Designing a minibinder against a DIX domain

A binding site that mixes oily and charged side chains poses a chemical problem: a partner must cover the nonpolar surface without leaving charges stranded away from water. The target here, a DIX domain-containing protein from Bilateria, has such a site, formed by strands bearing hydrophobic and basic residues beside an acidic loop.

Target sequence: MGETKVIYHLDEQETPYLVKISVPAASVTLSDLKNALKKPNYKFFFKSMDDDFGVVKEEITDDNAKLPCYNGRVVCWLERDDPVKIHD

Starting binder, 91 residues: SNREMYVRLARLGVEVSKEKGLDWFEESEYEEVMRKLENGEKLTEMELIIQKAAAFQALLEVDNAEEIYEEVKDPSMKKVAQEAIEAKKNQ

Predicted complex (target, then binder):
Amino acid sequence: MGETKVIYHLDEQETPYLVKISVPAASVTLSDLKNALKKPNYKFFFKSMDDDFGVVKEEITDDNAKLPCYNGRVVCWLERDDPVKIHD
Amino acid sequence: SNREMYVRLARLGVEVSKEKGLDWFEESEYEEVMRKLENGEKLTEMELIIQKAAAFQALLEVDNAEEIYEEVKDPSMKKVAQEAIEAKKNQ
């Protein structure tokens, strides 16, 4: 019984976006997040602890990987794989 | 002052979030962010996220978002305001 609150940063936007996933934080996976967001051409980066640099961003690509959670929340960054440019 | 403006945006944003039924953050988290902003204390990473989310909601509601954008000095908050102005054009 639970849900996971996900805060995500889309591309270079400063405003954070928010979504809830009906999966407990202890169990939430990348597959669950992908199903909730439906953003197929994005890479997903998550908070990670680095002994030398502190909090860093680490890409997760395994759909079955459990997402790192901090106080019941997942914080991630989405970067587009296929750039969309306006040429005019 | 810019601090007074950020406090007013955050307060309005919290009210708007509650009226819309947005339950992303606990009441105690909103209260702590408000306390720190009013006292000029440094916000944690999560508290900055809360501030930006609340400010965005407030900016969607006000009629003078462009004026606020011009007055804001903090680069991050200025970008939040710009993003709110763009969002209003698309809605």
């Amino acid at each position: 019984m639970g849900e996971t609150k996900v805060i995500y940063h889309l591309d270079e936007q400063e405003t954070p976006y928010l979504v809830k996933i009906s999966v407990p934080a202890a169990s939430v996976t990348l597959s669950d997040l992908k199903n909730a967001l439906k953003k197929p051409n994005y890479k997903f980066f998550f908070k990670s602890m680095d002994d030398d640099f502190g909090v860093v961003k680490e890409e997760i690509t395994d759909d079955n990987a459990k997402l790192p959670c901090y106080n019941g929340r997942v914080v991630c960054w989405l970067e587009r794989d296929d750039p969309v440019k306006i040429h005019d | 002052s810019n601090r007074e403006m950020y406090v007013r945006l955050a307060r309005l944003g919290v009210e708007v979030s509650k009226e819309k039924g947005l339950d992303w953050f606990e009441e105690s988290e909103y209260e702590e962010v408000m306390r720190k902003l009013e006292n000029g204390e440094k916000l944690t990473e999560m508290e900055l996220i809360i501030q930006k989310a609340a400010a965005f909601q407030a900016l969607l509601e006000v009629d003078n978002a462009e004026e606020i954008y011009e007055e804001v000095k903090d680069p991050s908050m200025k970008k939040v305001a710009q993003e709110a102005i763009e969002a209003k054009k698309n809605q």

All structures and binding effects described here are computed, and none is measured.

At the start, the binder's loop residues D23, W24 and F25 lie against the target's strands. Its third helix runs past target I7 and P16, and its fifth meets the target loop around E14. Each mutant is made from the working design, meaning the best binder so far.

1. Can A to I at position 53 be regarded as beneficial for engaging the target? Prediction: yes, it is beneficial. In the binder's third helix, alanine only grazes target P16, whereas isoleucine reaches target L18. The larger branched side chain probably fills space over this nonpolar patch. The mutation joins the working design.

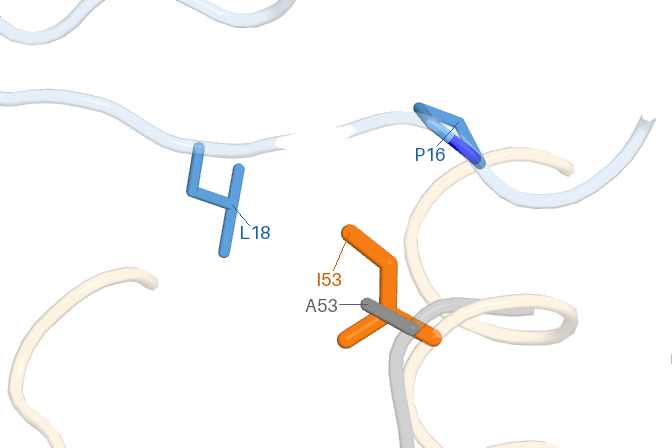
A to I at position 53 with target P16 and L18, showing the old side chain in gray, the new one in orange and target residues in blue. Each close-up shows one of several predicted models, with close polar atoms joined by dashes; the description keeps to bonds found in a majority of the models.

2. Are E to R at position 15 and K to R at position 79 together favourable or unfavourable for binding? Prediction: favourable. Position 15, in the binder's first helix, has no lasting target contact either way. In the fifth helix, R79 trades the lysine's hydrogen bond to the target E12 backbone for a salt bridge with target E14, while binder W24 gains a hydrogen bond to the target V6 backbone. The charge pairing may help, though neither mutation is tested alone. Both are carried forward.

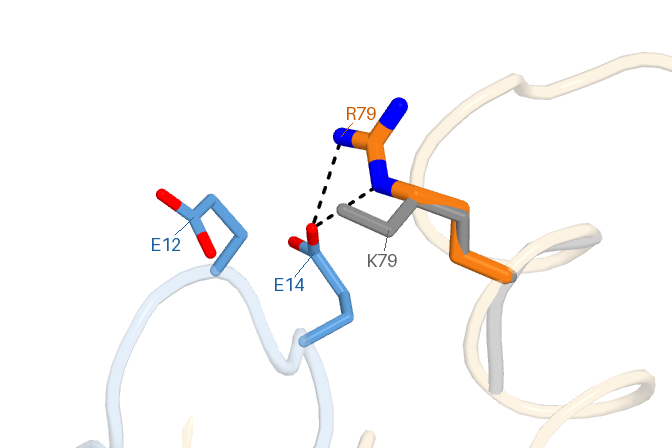
K to R at position 79, with target E12 and E14.

3. Up, down or flat: how does W to D at position 24 affect binding? Prediction: down. This loop tryptophan lies across target K5, L18, V19 and K20 and hydrogen bonds to the V6 backbone. Aspartate still touches L18 and makes a backbone hydrogen bond to K5, but covers much less. A negative charge near the target's lysines apparently cannot replace the broad ring, so W24 stays.

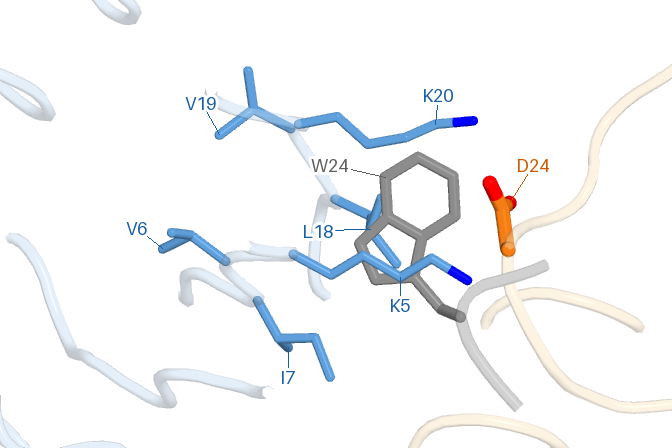
W to D at position 24, with target K5, V6, I7, L18, V19 and K20.

4. What do N to Q at position 2 and Q to N at position 57 do to complex formation? Prediction: it is disfavoured. These positions, in the binder's first and third helices, make no steady target contact before or after. Binder W24 loses its hydrogen bonds to target V6 and R73, but the contacts do not reveal why. The pair is dropped.

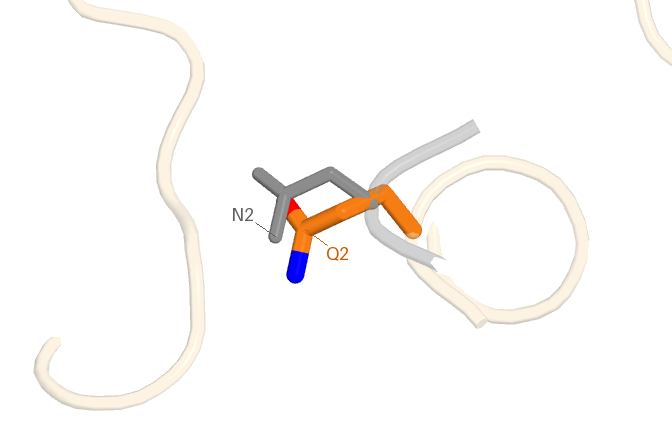
N to Q at position 2, with no target residue near enough to draw.

5. Is M to D at position 46 worth making? Prediction: probably not; binding is expected to fall. Methionine in the third helix rests against target I7 and R73. Aspartate instead forms a salt bridge with target K47 and a hydrogen bond to target N71, while binder W24 loses hydrogen bonds. The new polar contacts seem a poor exchange for nonpolar cover, and M46 stays.

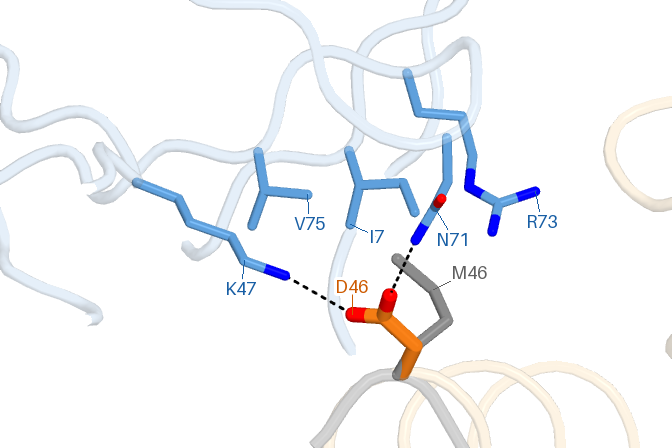
M to D at position 46, with target I7, K47, N71, R73 and V75.

6. Can E to D at position 27 be considered beneficial for binding? Prediction: no, it is detrimental. Neither acid holds a target contact from this spot in the second helix. The bond from binder W24 to target V6 and the bridge from binder R79 to target E14 disappear, suggesting an indirect effect of unclear origin. E27 is retained.

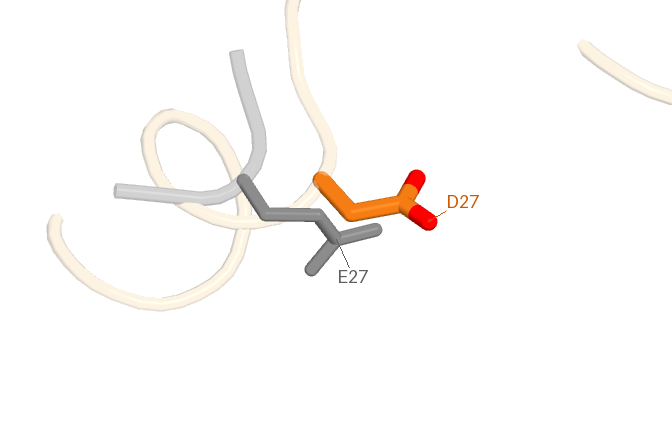
E to D at position 27, with no target residue near enough to draw.

7. Is pairing I to L at position 49 with F to L at position 56 favourable or unfavourable? Prediction: strongly unfavourable. Both sit in the third helix. L49 keeps target I7 and P16 but loses H9, while L56 touches target T15 as phenylalanine does. The binder's loop also loses contacts with target K5 and V6. Since both mutations remain hydrophobic, shape probably matters, though their effects cannot be separated. Neither is kept.

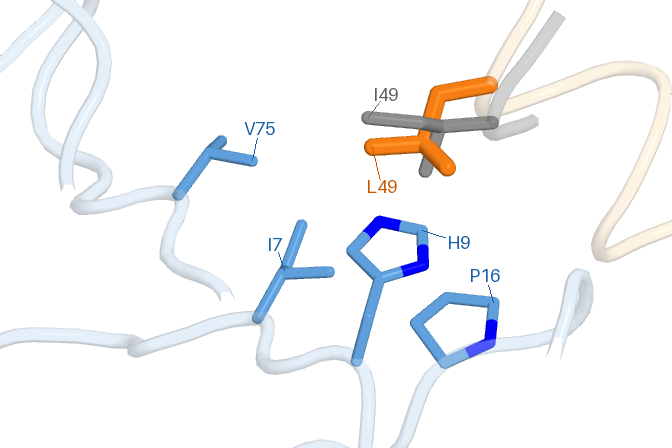
I to L at position 49, with target I7, H9, P16 and V75.

8. Does binding go up, go down or stay flat with K to R at position 52, F to M at position 56 and R to T at position 79? Prediction: sharply down. In the third helix, R52 preserves the salt bridge to target E14, and M56 still meets target T15. T79 touches E14 but cannot pair with its charge. That loss may contribute, as may binder I49 losing target P16. The mutant is set aside.

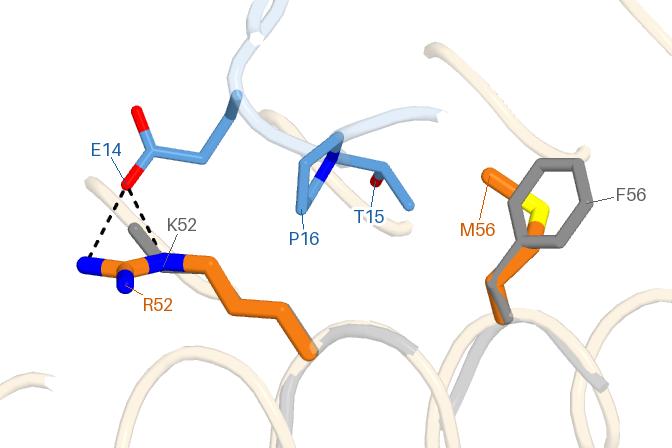
K to R at position 52 and F to M at position 56, with target E14, T15 and P16.

9. How does complex formation respond to W to N at position 24, K to N at position 52 and R to H at position 79? Prediction: it is strongly disfavoured. No reliable bound arrangement emerges, so the new contacts are unknown. Removing the tryptophan ring along with the salt bridges to target E14 plausibly weakens separate parts of the interface at once. The working design stands.

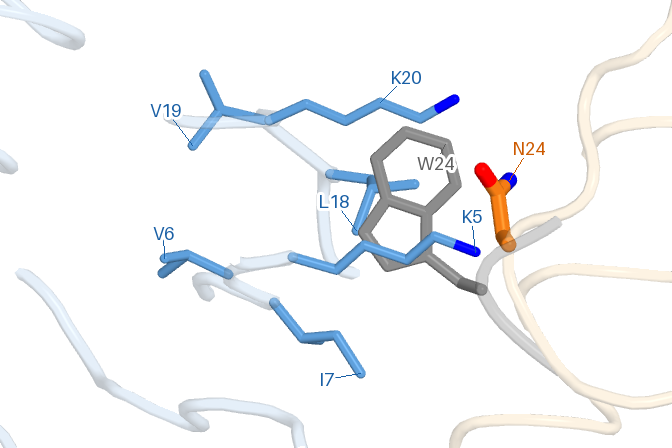
W to N at position 24, with target K5, V6, I7, L18, V19 and K20.

10. Is it worth combining W to F at position 24, S to R at position 76 and E to S at position 83? Prediction: probably not; a large fall in binding is expected. F24 still covers the target's strands but cannot hydrogen bond to V6. In the fifth helix, R76 lacks serine's hydrogen bond to target E14. S83 only brushes target T15, giving up glutamate's bonds to T15 and the E14 and T15 backbone. Lost hydrogen bonding is a likely shared cause, and none is kept.

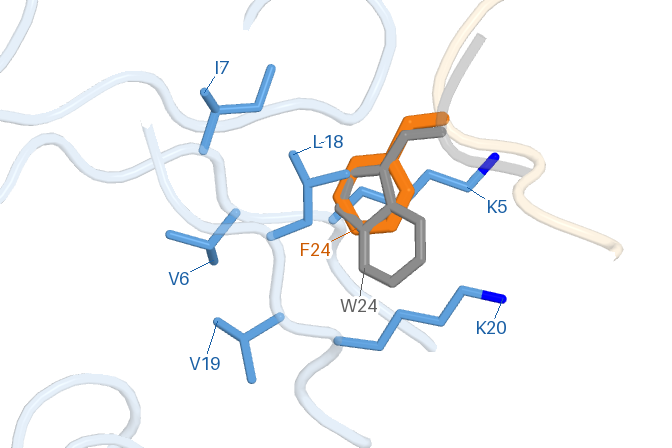
W to F at position 24, with target K5, V6, I7, L18, V19 and K20.

11. Can R to E at position 79 be regarded as beneficial for engagement? Prediction: no, it is detrimental. Glutamate still lies against target E14, but an acid now faces an acid and the salt bridge is gone. Some contacts elsewhere also lapse. This single mutation suggests that positive charge suits the position, and R79 stays.

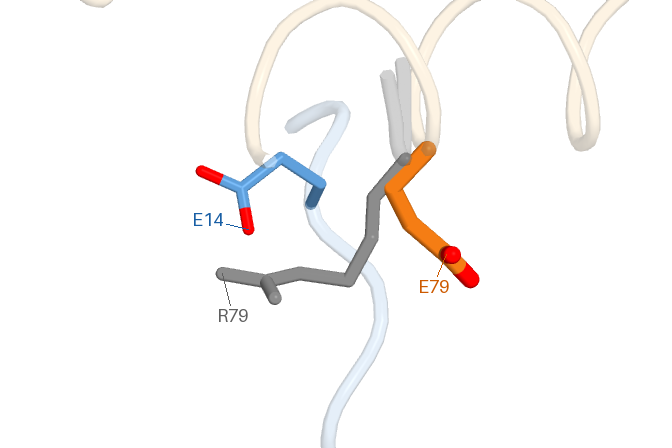
R to E at position 79, with target E14.

12. Is V to A at position 80 favourable or unfavourable for binding? Prediction: strongly unfavourable. Valine in the fifth helix sits against target E14, whereas alanine scarcely reaches E14 or T15. Binder D23 and W24 also lose polar contacts. Even a charged target residue has carbon atoms to cover, and valine's bulk may help seat the binder there. V80 remains.

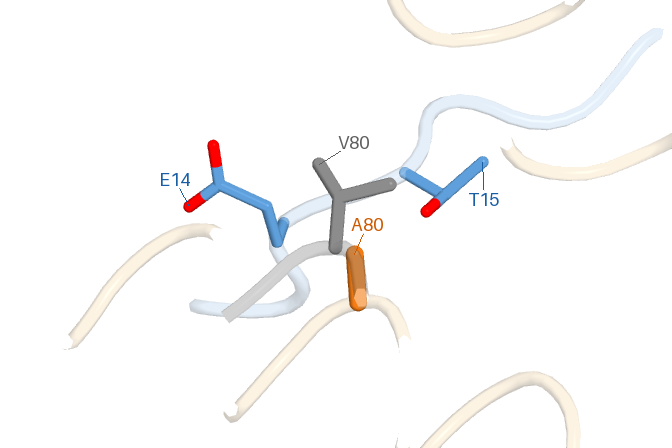
V to A at position 80, with target E14 and T15.

13. Up, down or flat: where does binding go with N to Q at position 2, S to M at position 17 and F to H at position 56? Prediction: up. The first-helix positions, 2 and 17, have no persistent target contact before or after. H56 keeps a ring against target T15, and binder L22 now meets target L18. A more polar ring may suit threonine, but the contacts do not show which mutation helps. All three enter the working design.

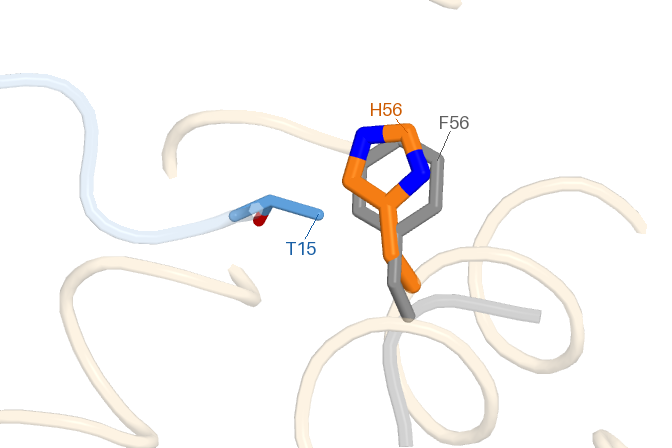
F to H at position 56, with target T15.

14. What does F to Y at position 25 do to complex formation? Prediction: it is strongly disfavoured. This loop phenylalanine nestles against target I7 and L18. Tyrosine keeps L18 but exchanges I7 for target R73, and binder L22 and D23 lose contacts. The added hydroxyl may fit poorly on the oily patch and shift the loop. F25 stays.

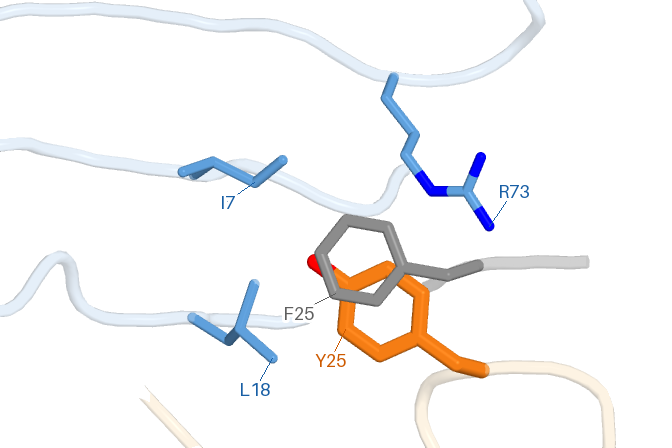
F to Y at position 25, with target I7, L18 and R73.

15. Is S to M at position 76 worth it? Prediction: not for binding; little change is expected. Methionine gives up serine's hydrogen bond to target E14 while remaining in contact with it. Either that bond adds little or the longer side chain compensates. The working design keeps S76.

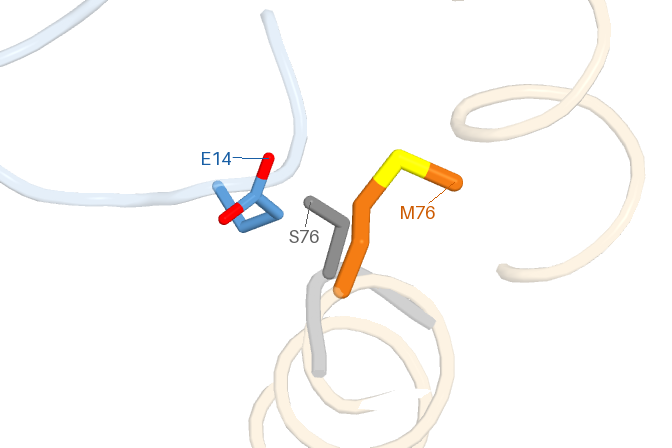
S to M at position 76, with target E14.

16. Can W to L at position 24, I to S at position 49 and R to Y at position 79 together be called beneficial? Prediction: no, they are highly detrimental. L24 loses target I7 and V19 and the hydrogen bonds to V6 and R73. S49 leaves target I7 and only skims H9 and P16, while Y79 meets target E14 without a salt bridge. Reduced cover and lost charge pairing probably add up. The mutant is discarded.

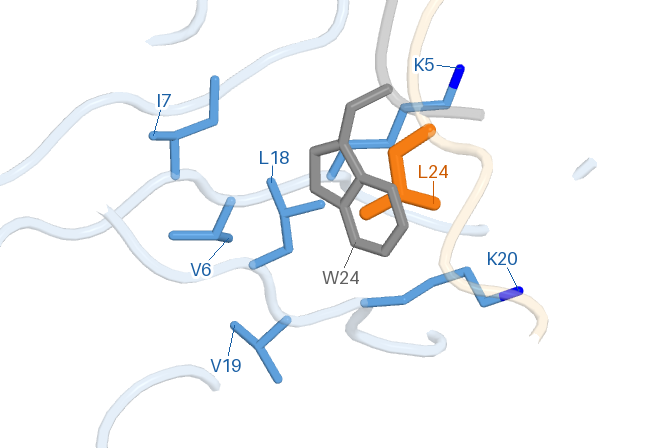
W to L at position 24, with target K5, V6, I7, L18, V19 and K20.

17. Is D to E at position 23 favourable or unfavourable for binding? Prediction: unfavourable. The loop aspartate forms salt bridges with target K5 and K20, despite lying near target E3. Glutamate retains only the backbone hydrogen bond to K5, and binder L22 and W24 lose contacts too. With charge unchanged, the extra length is the likely problem. D23 stays.

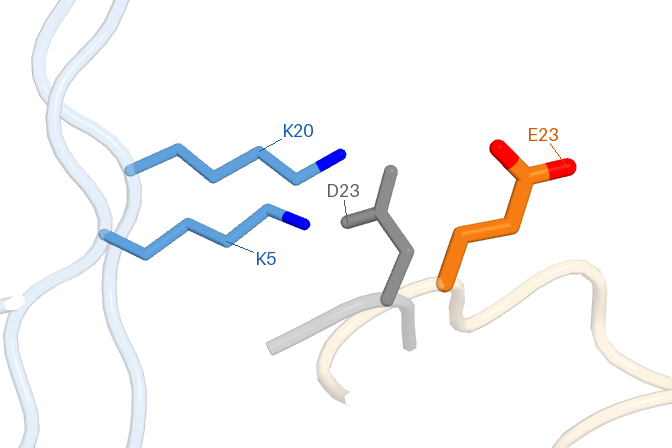
D to E at position 23, with target K5 and K20.

18. Is binding up, down or flat with L to G at position 22, I to F at position 53 and E to D at position 83? Prediction: far down. Glycine removes the loop leucine's contact with target L18, while F53 meets target P16 and L18 as isoleucine does. D83 keeps glutamate's hydrogen bonds but rests on target T15 instead of Q13 and E14. A looser loop, a bulkier ring and a shorter acid could each contribute. None is adopted.

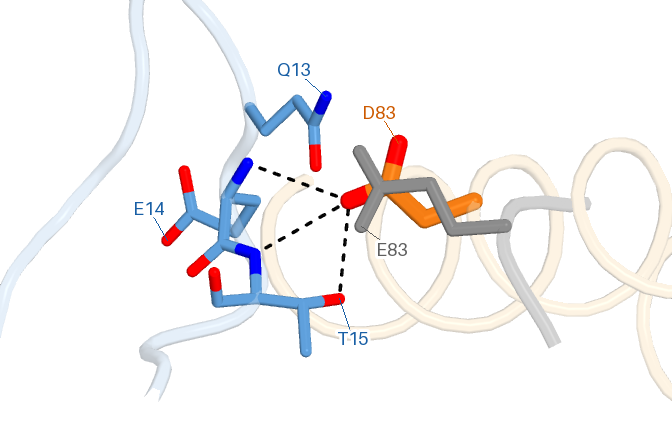
E to D at position 83, with target Q13, E14 and T15.

The best design overall is mutant 13, which has a confidently modelled interface and is predicted to bind far better than the start. It carries N to Q at position 2, E to R at 15, S to M at 17, A to I at 53, F to H at 56 and K to R at 79.

Final sequence: SQREMYVRLARLGVRVMKEKGLDWFEESEYEEVMRKLENGEKLTEMELIIQKIAAHQALLEVDNAEEIYEEVKDPSMKRVAQEAIEAKKNQ

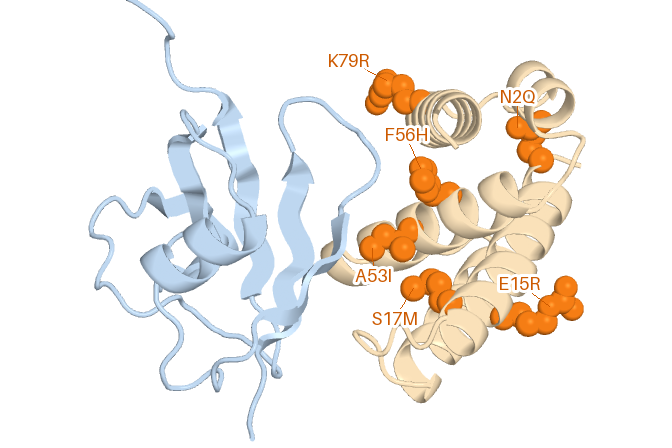
The final complex, with the target pale blue, the binder pale orange and side chains that differ from the start as orange spheres.

Over the target's I7, P16 and L18, the predictions favour closely fitted hydrophobic side chains: binder W24, F25, M46, I49 and I53, with L22 alongside. Isoleucine at 53 is the one gain shown in isolation, and tryptophan at 24 offers both a broad ring and a hydrogen bond. Next to it, the short acid D23 suits target K5 and K20.

Around target E14 and T15, they favour positive side chains at binder positions 52 and 79, valine's bulk at 80 and a hydrogen-bonding glutamate at 83, with histidine accepted at 56. The evidence for 52, 56 and 83 comes only from combined mutations, while position 76 tolerates serine or methionine.

The predictions argue against acids at binder positions 24, 46 and 79, a hydroxyl on the ring at 25, a longer acid at 23 and a smaller side chain at 80. Even conservative mutations away from the interface can lower predicted binding, so they need checking too.